Researcher: The target is a MafI family immunity protein from an unclassified Pseudomonas: MHHRNKDLRADFIEVLDEVSTLMSMAYEQLGPVPEDHALAQAGLENGREAVLDYVDHNEASLAFEHLLYMIDEPPLVISKKCRVVLARIATTLEMPFNE

The starting nanobody, numbered sequentially rather than by an antibody scheme, is: QVQLVESGGGPVEAGGSLRLSCAASGRTSTILAMAWFRQAPGKEREFLSVLRGVGGTTSIADSVKGRFTMSRDPAKITVYLQMNGLKPEDTAVYYCAAARRPRGKLYLEPEDYDDWGQGTQVTVSS

Structure prediction before any mutation:
Amino acid sequence: MHHRNKDLRADFIEVLDEVSTLMSMAYEQLGPVPEDHALAQAGLENGREAVLDYVDHNEASLAFEHLLYMIDEPPLVISKKCRVVLARIATTLEMPFNE
Amino acid sequence: QVQLVESGGGPVEAGGSLRLSCAASGRTSTILAMAWFRQAPGKEREFLSVLRGVGGTTSIADSVKGRFTMSRDPAKITVYLQMNGLKPEDTAVYYCAAARRPRGKLYLEPEDYDDWGQGTQVTVSS
């Protein structure tokens, strides 16, 4: 549990570092968020903490689904490096991911 | 999971004000949204207000817009509902709710919420 979870957690953090930066930029560029805007949806602005809580409670499949939600809904344009790490997470969890 | 405790309800005269509080505890890091609903006798739960982020992304129902305001204590997992200009039709049990899973929605329906408080009674006399 602890070794695999530790490596997996590091991969989540690497992706979250980029995703959190891009998310903050999206909110800053928009300013006040209209009620019907994609960025008005829950779990985007404060999603990092939720993802890590899922990982830390052995709920990594939920963490991965939430992470993809954070990327797809704005949407965010993530780097190739980040996509490689996402693919690694998906392989570890035996979950689908279309690079 | 998440425990929610409402407070601040009670009797109040028409035109008066109340401030409801909802304190969250437990796995609060998974909370994606917090909302206020109410339920008058014989009616379905009615959405009032939701807070979906740290930057003030909120929605408020048209029926209470201008009279009710939702806010959050930045130091705590506590949300408030300030209710001004209260009317007898505001008489209801007021519920706090928390959503813990992303649903690709604005979280305006009771079905969007995973955890609920026990409710606090607000009774507005004429």

Modeller: Every structure and outcome here is predicted, not measured.

Researcher: The first step is A33->V in the binder's CDR1, where alanine grazes target A42. What happens?

Modeller: It is superior by the score and becomes the parent. Valine also only grazes A42, so the contacts don't explain the gain.

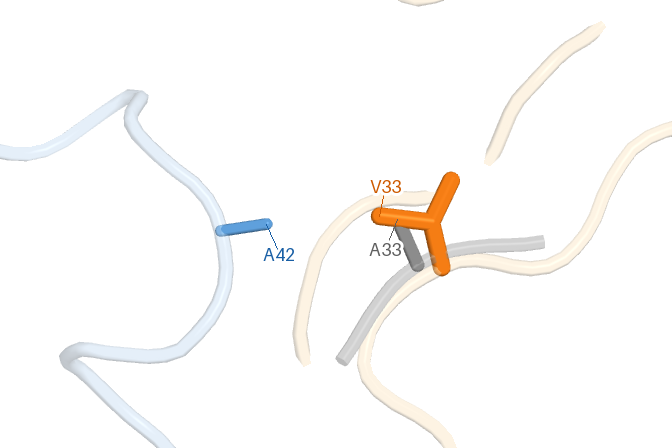
A33->V beside target A42, with the old side chain gray, the new one orange and target residues blue. Only one of the repeated predictions is pictured each time, with dashes for its possible hydrogen bonds; some don't hold up in repeat predictions, and the text doesn't count them.

Researcher: What about T30->I + G55->R? T30 rests against target D53 and Y54, and G55's backbone hydrogen-bonds to target E45.

Modeller: The pair is superior by the score, and both are kept. I30 adds target A50. R55 retains the backbone bond, lies against target Y27 and forms a salt bridge with E45. Extra nonpolar contact and charge pairing may both help.

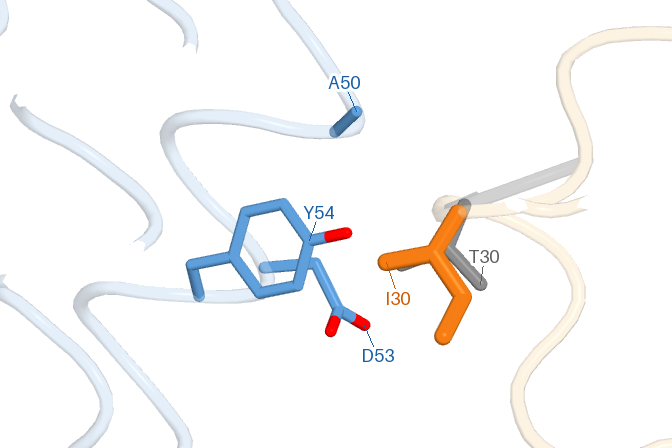
T30->I with target A50, D53 and Y54.

Researcher: Next is R27->Y + S29->R + R55->K + P102->V. R27 pairs with target D53 and E59, S29 meets target E49, A50 and D53, R55 holds target Y27 and E45, and P102 touches target Y69.

Modeller: By the score this is far inferior, so the parent stays. The binder shifts: R29 takes over the salt bridges as position 27 disengages, K55 keeps only the backbone bond, and V102 meets target A42, G43 and H66. Binder I30 and L32 lose packing, which the relocated salt bridges apparently cannot offset.

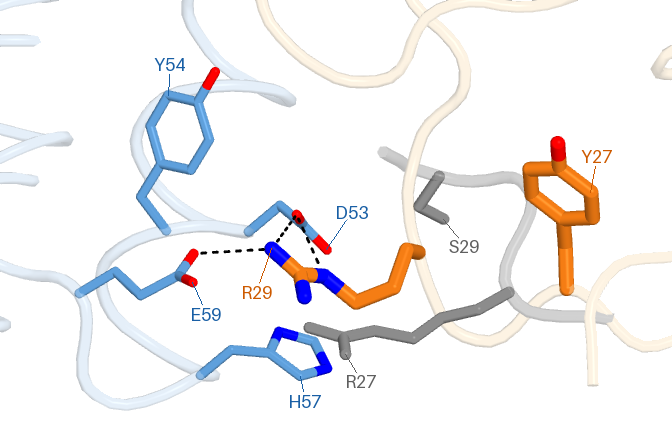
S29->R + R27->Y near target D53, H57 and E59, with the old binder overlaid on the new pose.

Researcher: And R52->Y + R55->T? R52 hydrogen-bonds to the backbone of target A40, while R55 engages target Y27 and E45.

Modeller: That is far inferior by the score and is dropped. No reliable binding arrangement emerges, perhaps because neither replacement has arginine's reach or charge.

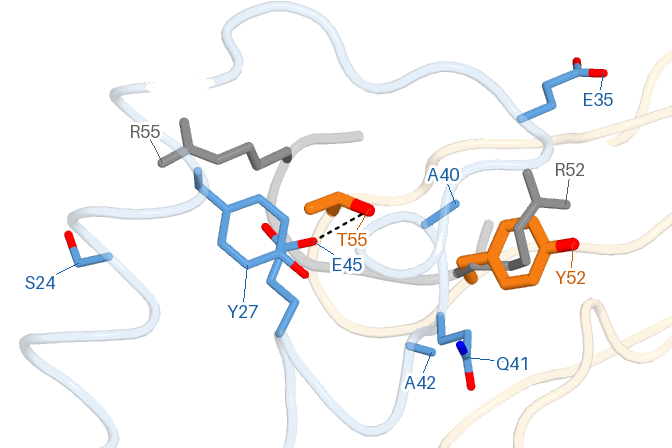
R52->Y + R55->T with target Y27, A40 and E45.

Researcher: How does L32->T + K105->T fare? L32 sits against target G43 and H66; K105 touches target Q41 and bonds to D36's backbone.

Modeller: The score makes it far inferior to the parent. T32 touches target A42 and G43 but misses H66, T105 has no lasting contact, and binder V54 and Y107 lose interactions too. Both threonines may be too short.

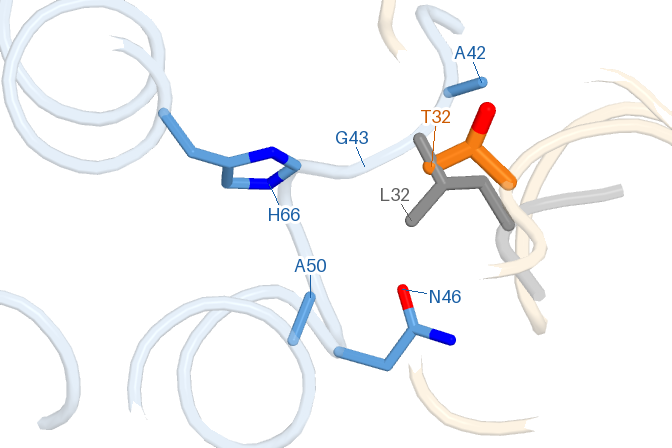
L32->T near target A42, G43 and H66.

Researcher: Then R52->I + Y107->P? R52 bonds to target A40, and Y107 leans on target A42.

Modeller: Inferior by the score, so neither is kept. I52 touches A42 but lacks the hydrogen bond, P107 disengages, and binder L32 loses target H66. One new nonpolar contact probably cannot repay those losses.

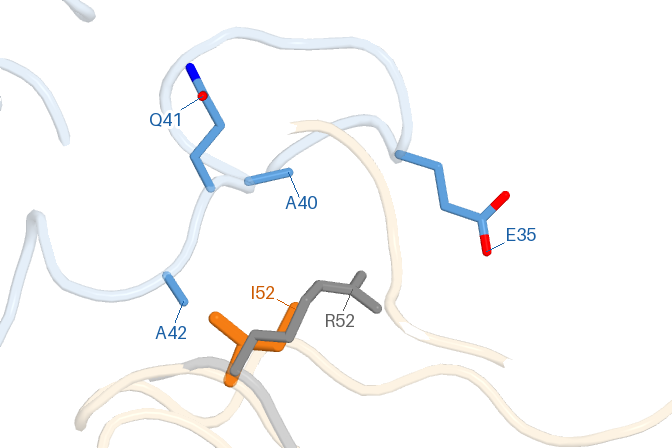
R52->I beside target A40 and A42.

Researcher: Consider I30->T + L32->F. I30 covers target A50, D53 and Y54; L32 meets target G43 and H66, with a backbone bond to N46.

Modeller: This is far inferior by the score, with no dependable placement on the target. The starting design accommodates threonine at 30, so I suspect phenylalanine's bulk, though it isn't tested alone.

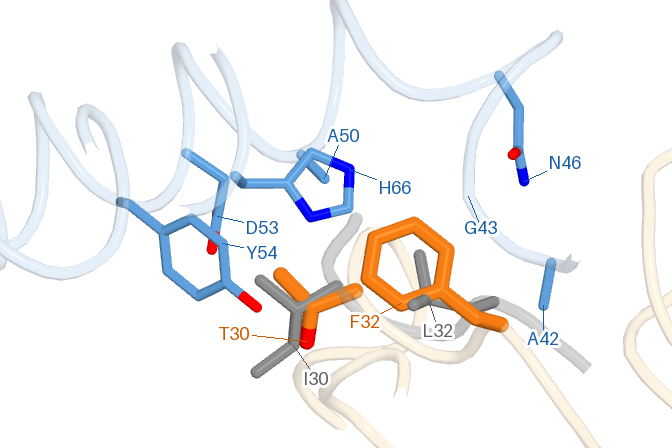
I30->T + L32->F near target G43, A50, Y54 and H66.

Researcher: What of V33->A + V54->K + R103->Y + D114->E? V33 brushes target A42, V54 contacts target E45 and bonds to it through the backbone, and the other two have no stable partner.

Modeller: The parent stays, as the score rates this far inferior. The complex is too uncertain to show which mutation is responsible.

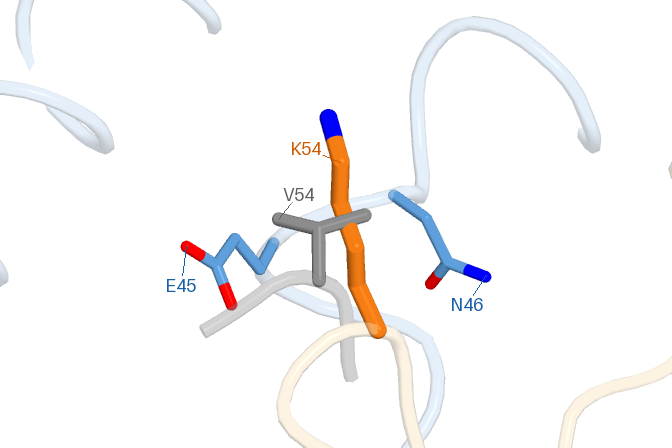
V54->K with target E45 and N46.

Researcher: Now V33->A + T57->G. These binder residues only skim target A42 and target V33, respectively.

Modeller: It is superior by the score and becomes the parent, undoing the first mutation. A33 still skims A42, G57 has no lasting contact, and binder L32 gains contact with A42. Glycine might let CDR2 settle differently, but the contacts explain little.

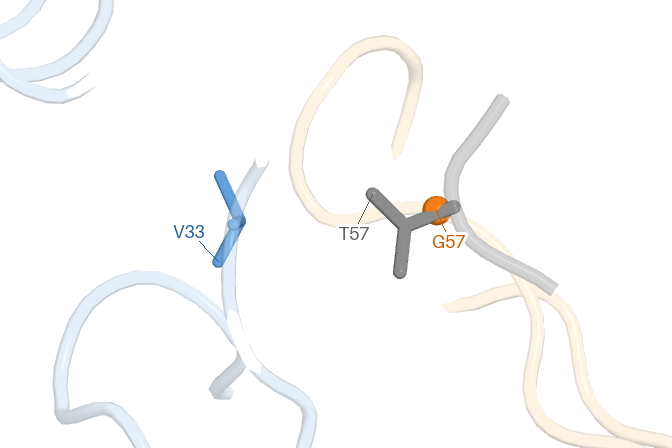
T57->G near target V33.

Researcher: And S59->R alone, where serine hydrogen-bonds to target E35?

Modeller: It is about level by the score and isn't kept. Arginine lies against E35 and forms a salt bridge, perhaps an even trade for the hydrogen bond.

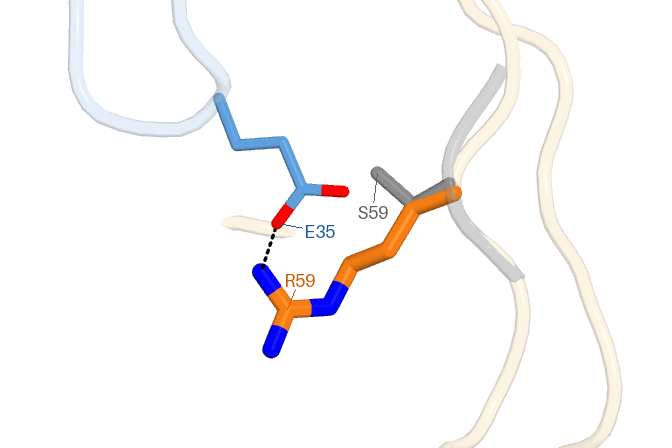
S59->R beside target E35.

Researcher: What about V54->K + S59->R + L106->Y + Y107->Q? V54's backbone bonds to target E45, S59 bonds to target E35, L106 has no regular partner, and Y107 touches target A42.

Modeller: By the score it is superior, and all four carry forward. K54 keeps the backbone bond and R59 pairs with E35. Y106 lies across target D36, A40 and Q41, bonding to D36's backbone, while Q107 bonds to A42's backbone. Binder R52 gains packing, though L32 and K105 lose contacts. Since R59 alone changes little, the new CDR3 bonds are a plausible, unproven cause.

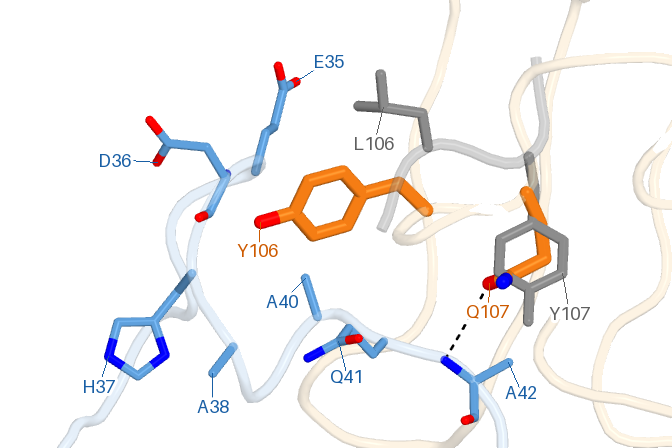
L106->Y + Y107->Q with target D36, A40, Q41 and A42.

Researcher: Next, S29->T, where serine rests on target D53?

Modeller: The score is essentially unchanged, so serine stays. Threonine adds a hydrogen bond to D53, which may merely replace one with water.

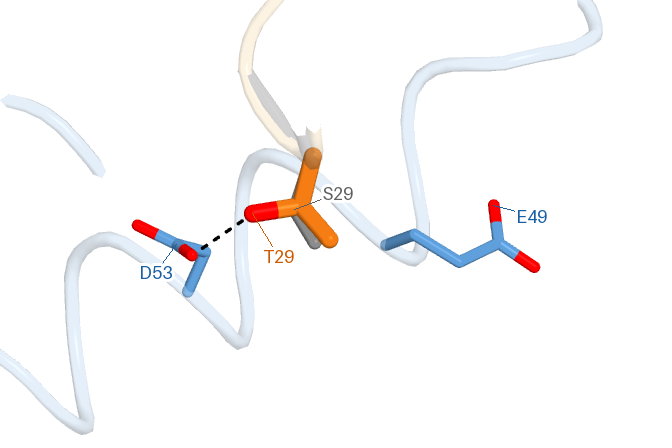
S29->T near target E49 and D53.

Researcher: Take R27->D + I30->Y + G53->N + P102->L. R27 pairs with target D53 and E59, I30 covers target A50, D53 and Y54, G53 grazes target E45 and N46, and P102 meets target H66 and Y69.

Modeller: The result is far inferior by the score, without a credible bound structure. Aspartate could repel the target's acids, and the three larger side chains could crowd the interface.

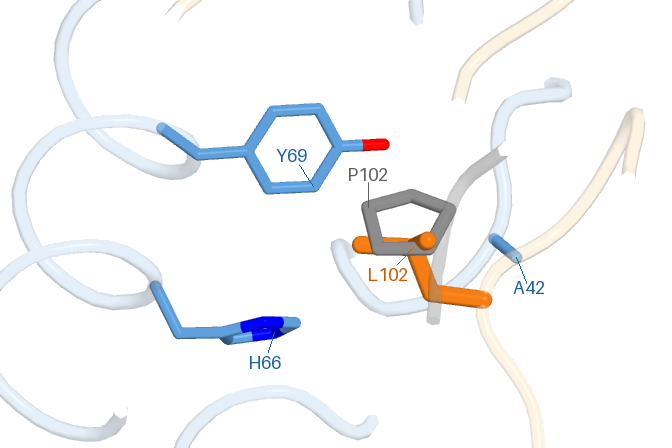
P102->L with target A42, H66 and Y69.

Researcher: How about R55->Y + Y106->K? R55 engages target Y27 and E45, and Y106 spans target D36, A40 and Q41.

Modeller: The pair is inferior to the parent by the score. Y55 preserves the packing and backbone bond but not the salt bridge, and K106 hardly reaches D36. Either loss could matter.

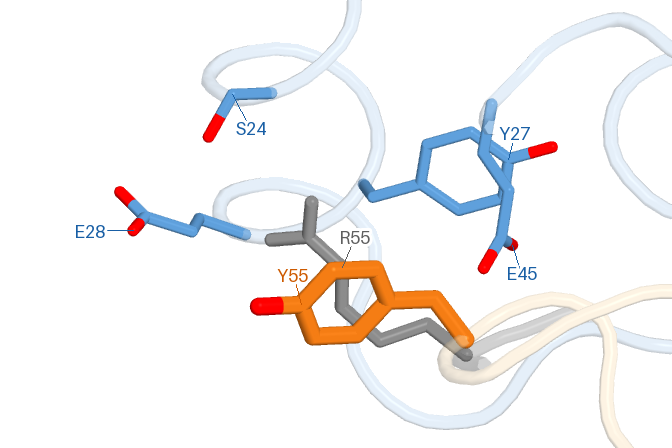
R55->Y beside target Y27 and E45.

Researcher: And I30->L + Y106->R? I30 sits on target A50, D53 and Y54, and Y106 on target D36, A40 and Q41.

Modeller: Inferior by the score, so both are dropped. L30 touches the same residues, but R106 finds no stable partner, and binder R27, R52 and R100 each lose an interaction. As with lysine, positive charge seems a poor substitute for tyrosine's ring, although leucine may contribute.

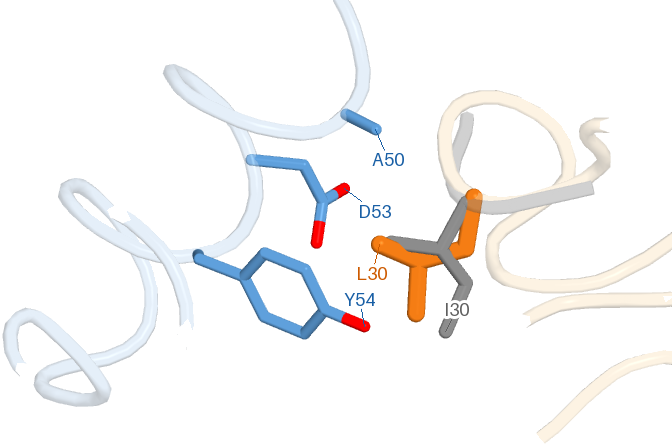
I30->L with target A50, D53 and Y54.

Researcher: What does I30->P + L32->P do? I30 contacts target A50, D53 and Y54; L32 touches target G43 and H66, and its backbone bonds to N46.

Modeller: It comes out far inferior by the score. P30 trades Y54 for target E49, while P32 loses the backbone bond and H66. Proline lacks an amide hydrogen and restricts the backbone, so two may distort CDR1.

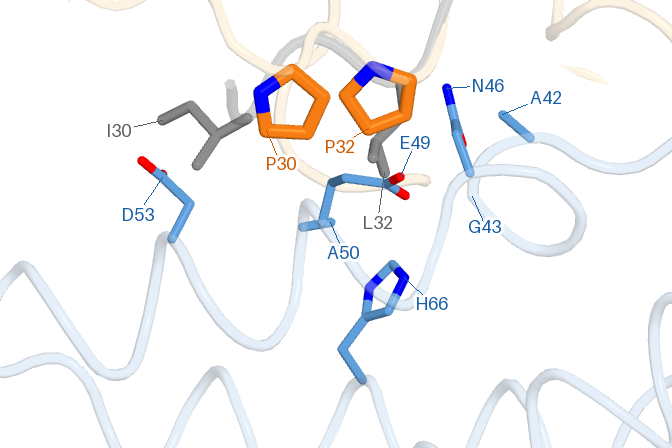
I30->P + L32->P near target G43, N46, A50 and D53.

Researcher: Which design is best overall?

Modeller: The one carrying T30->I + V54->K + G55->R + T57->G + S59->R + L106->Y + Y107->Q. It is far superior to the start by the score, with a confidently predicted interface: QVQLVESGGGPVEAGGSLRLSCAASGRTSIILAMAWFRQAPGKEREFLSVLRGKRGGTRIADSVKGRFTMSRDPAKITVYLQMNGLKPEDTAVYYCAAARRPRGKYQLEPEDYDDWGQGTQVTVSS

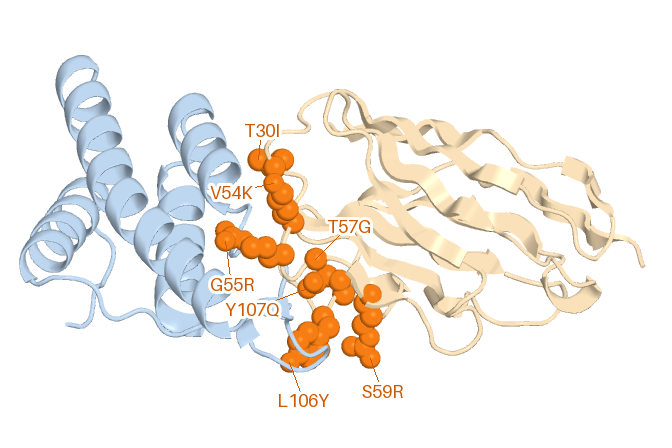
The final complex, with the target pale blue, the binder pale orange and side chains differing from the start as orange spheres.

Researcher: What does this target want from a binder?

Modeller: The predictions favor arginines facing its acids: binder 27 at target D53 and E59, 55 at E45, and 101 at E65. Another, at 59, brings no clear gain alone. They favor compact nonpolar side chains along the helices, with binder I30 on target A50 and Y54, and binder L32 and P102 on target H66. The target's D36 to A42 stretch offers backbone hydrogen bonds, suiting binder R52, Y106 and Q107.

They disfavor designs that remove the arginines at 27, 52 or 55, put threonine, phenylalanine or proline at 32, or replace Y106 with a basic residue. These lessons come from combined mutations, so each position's share remains an inference.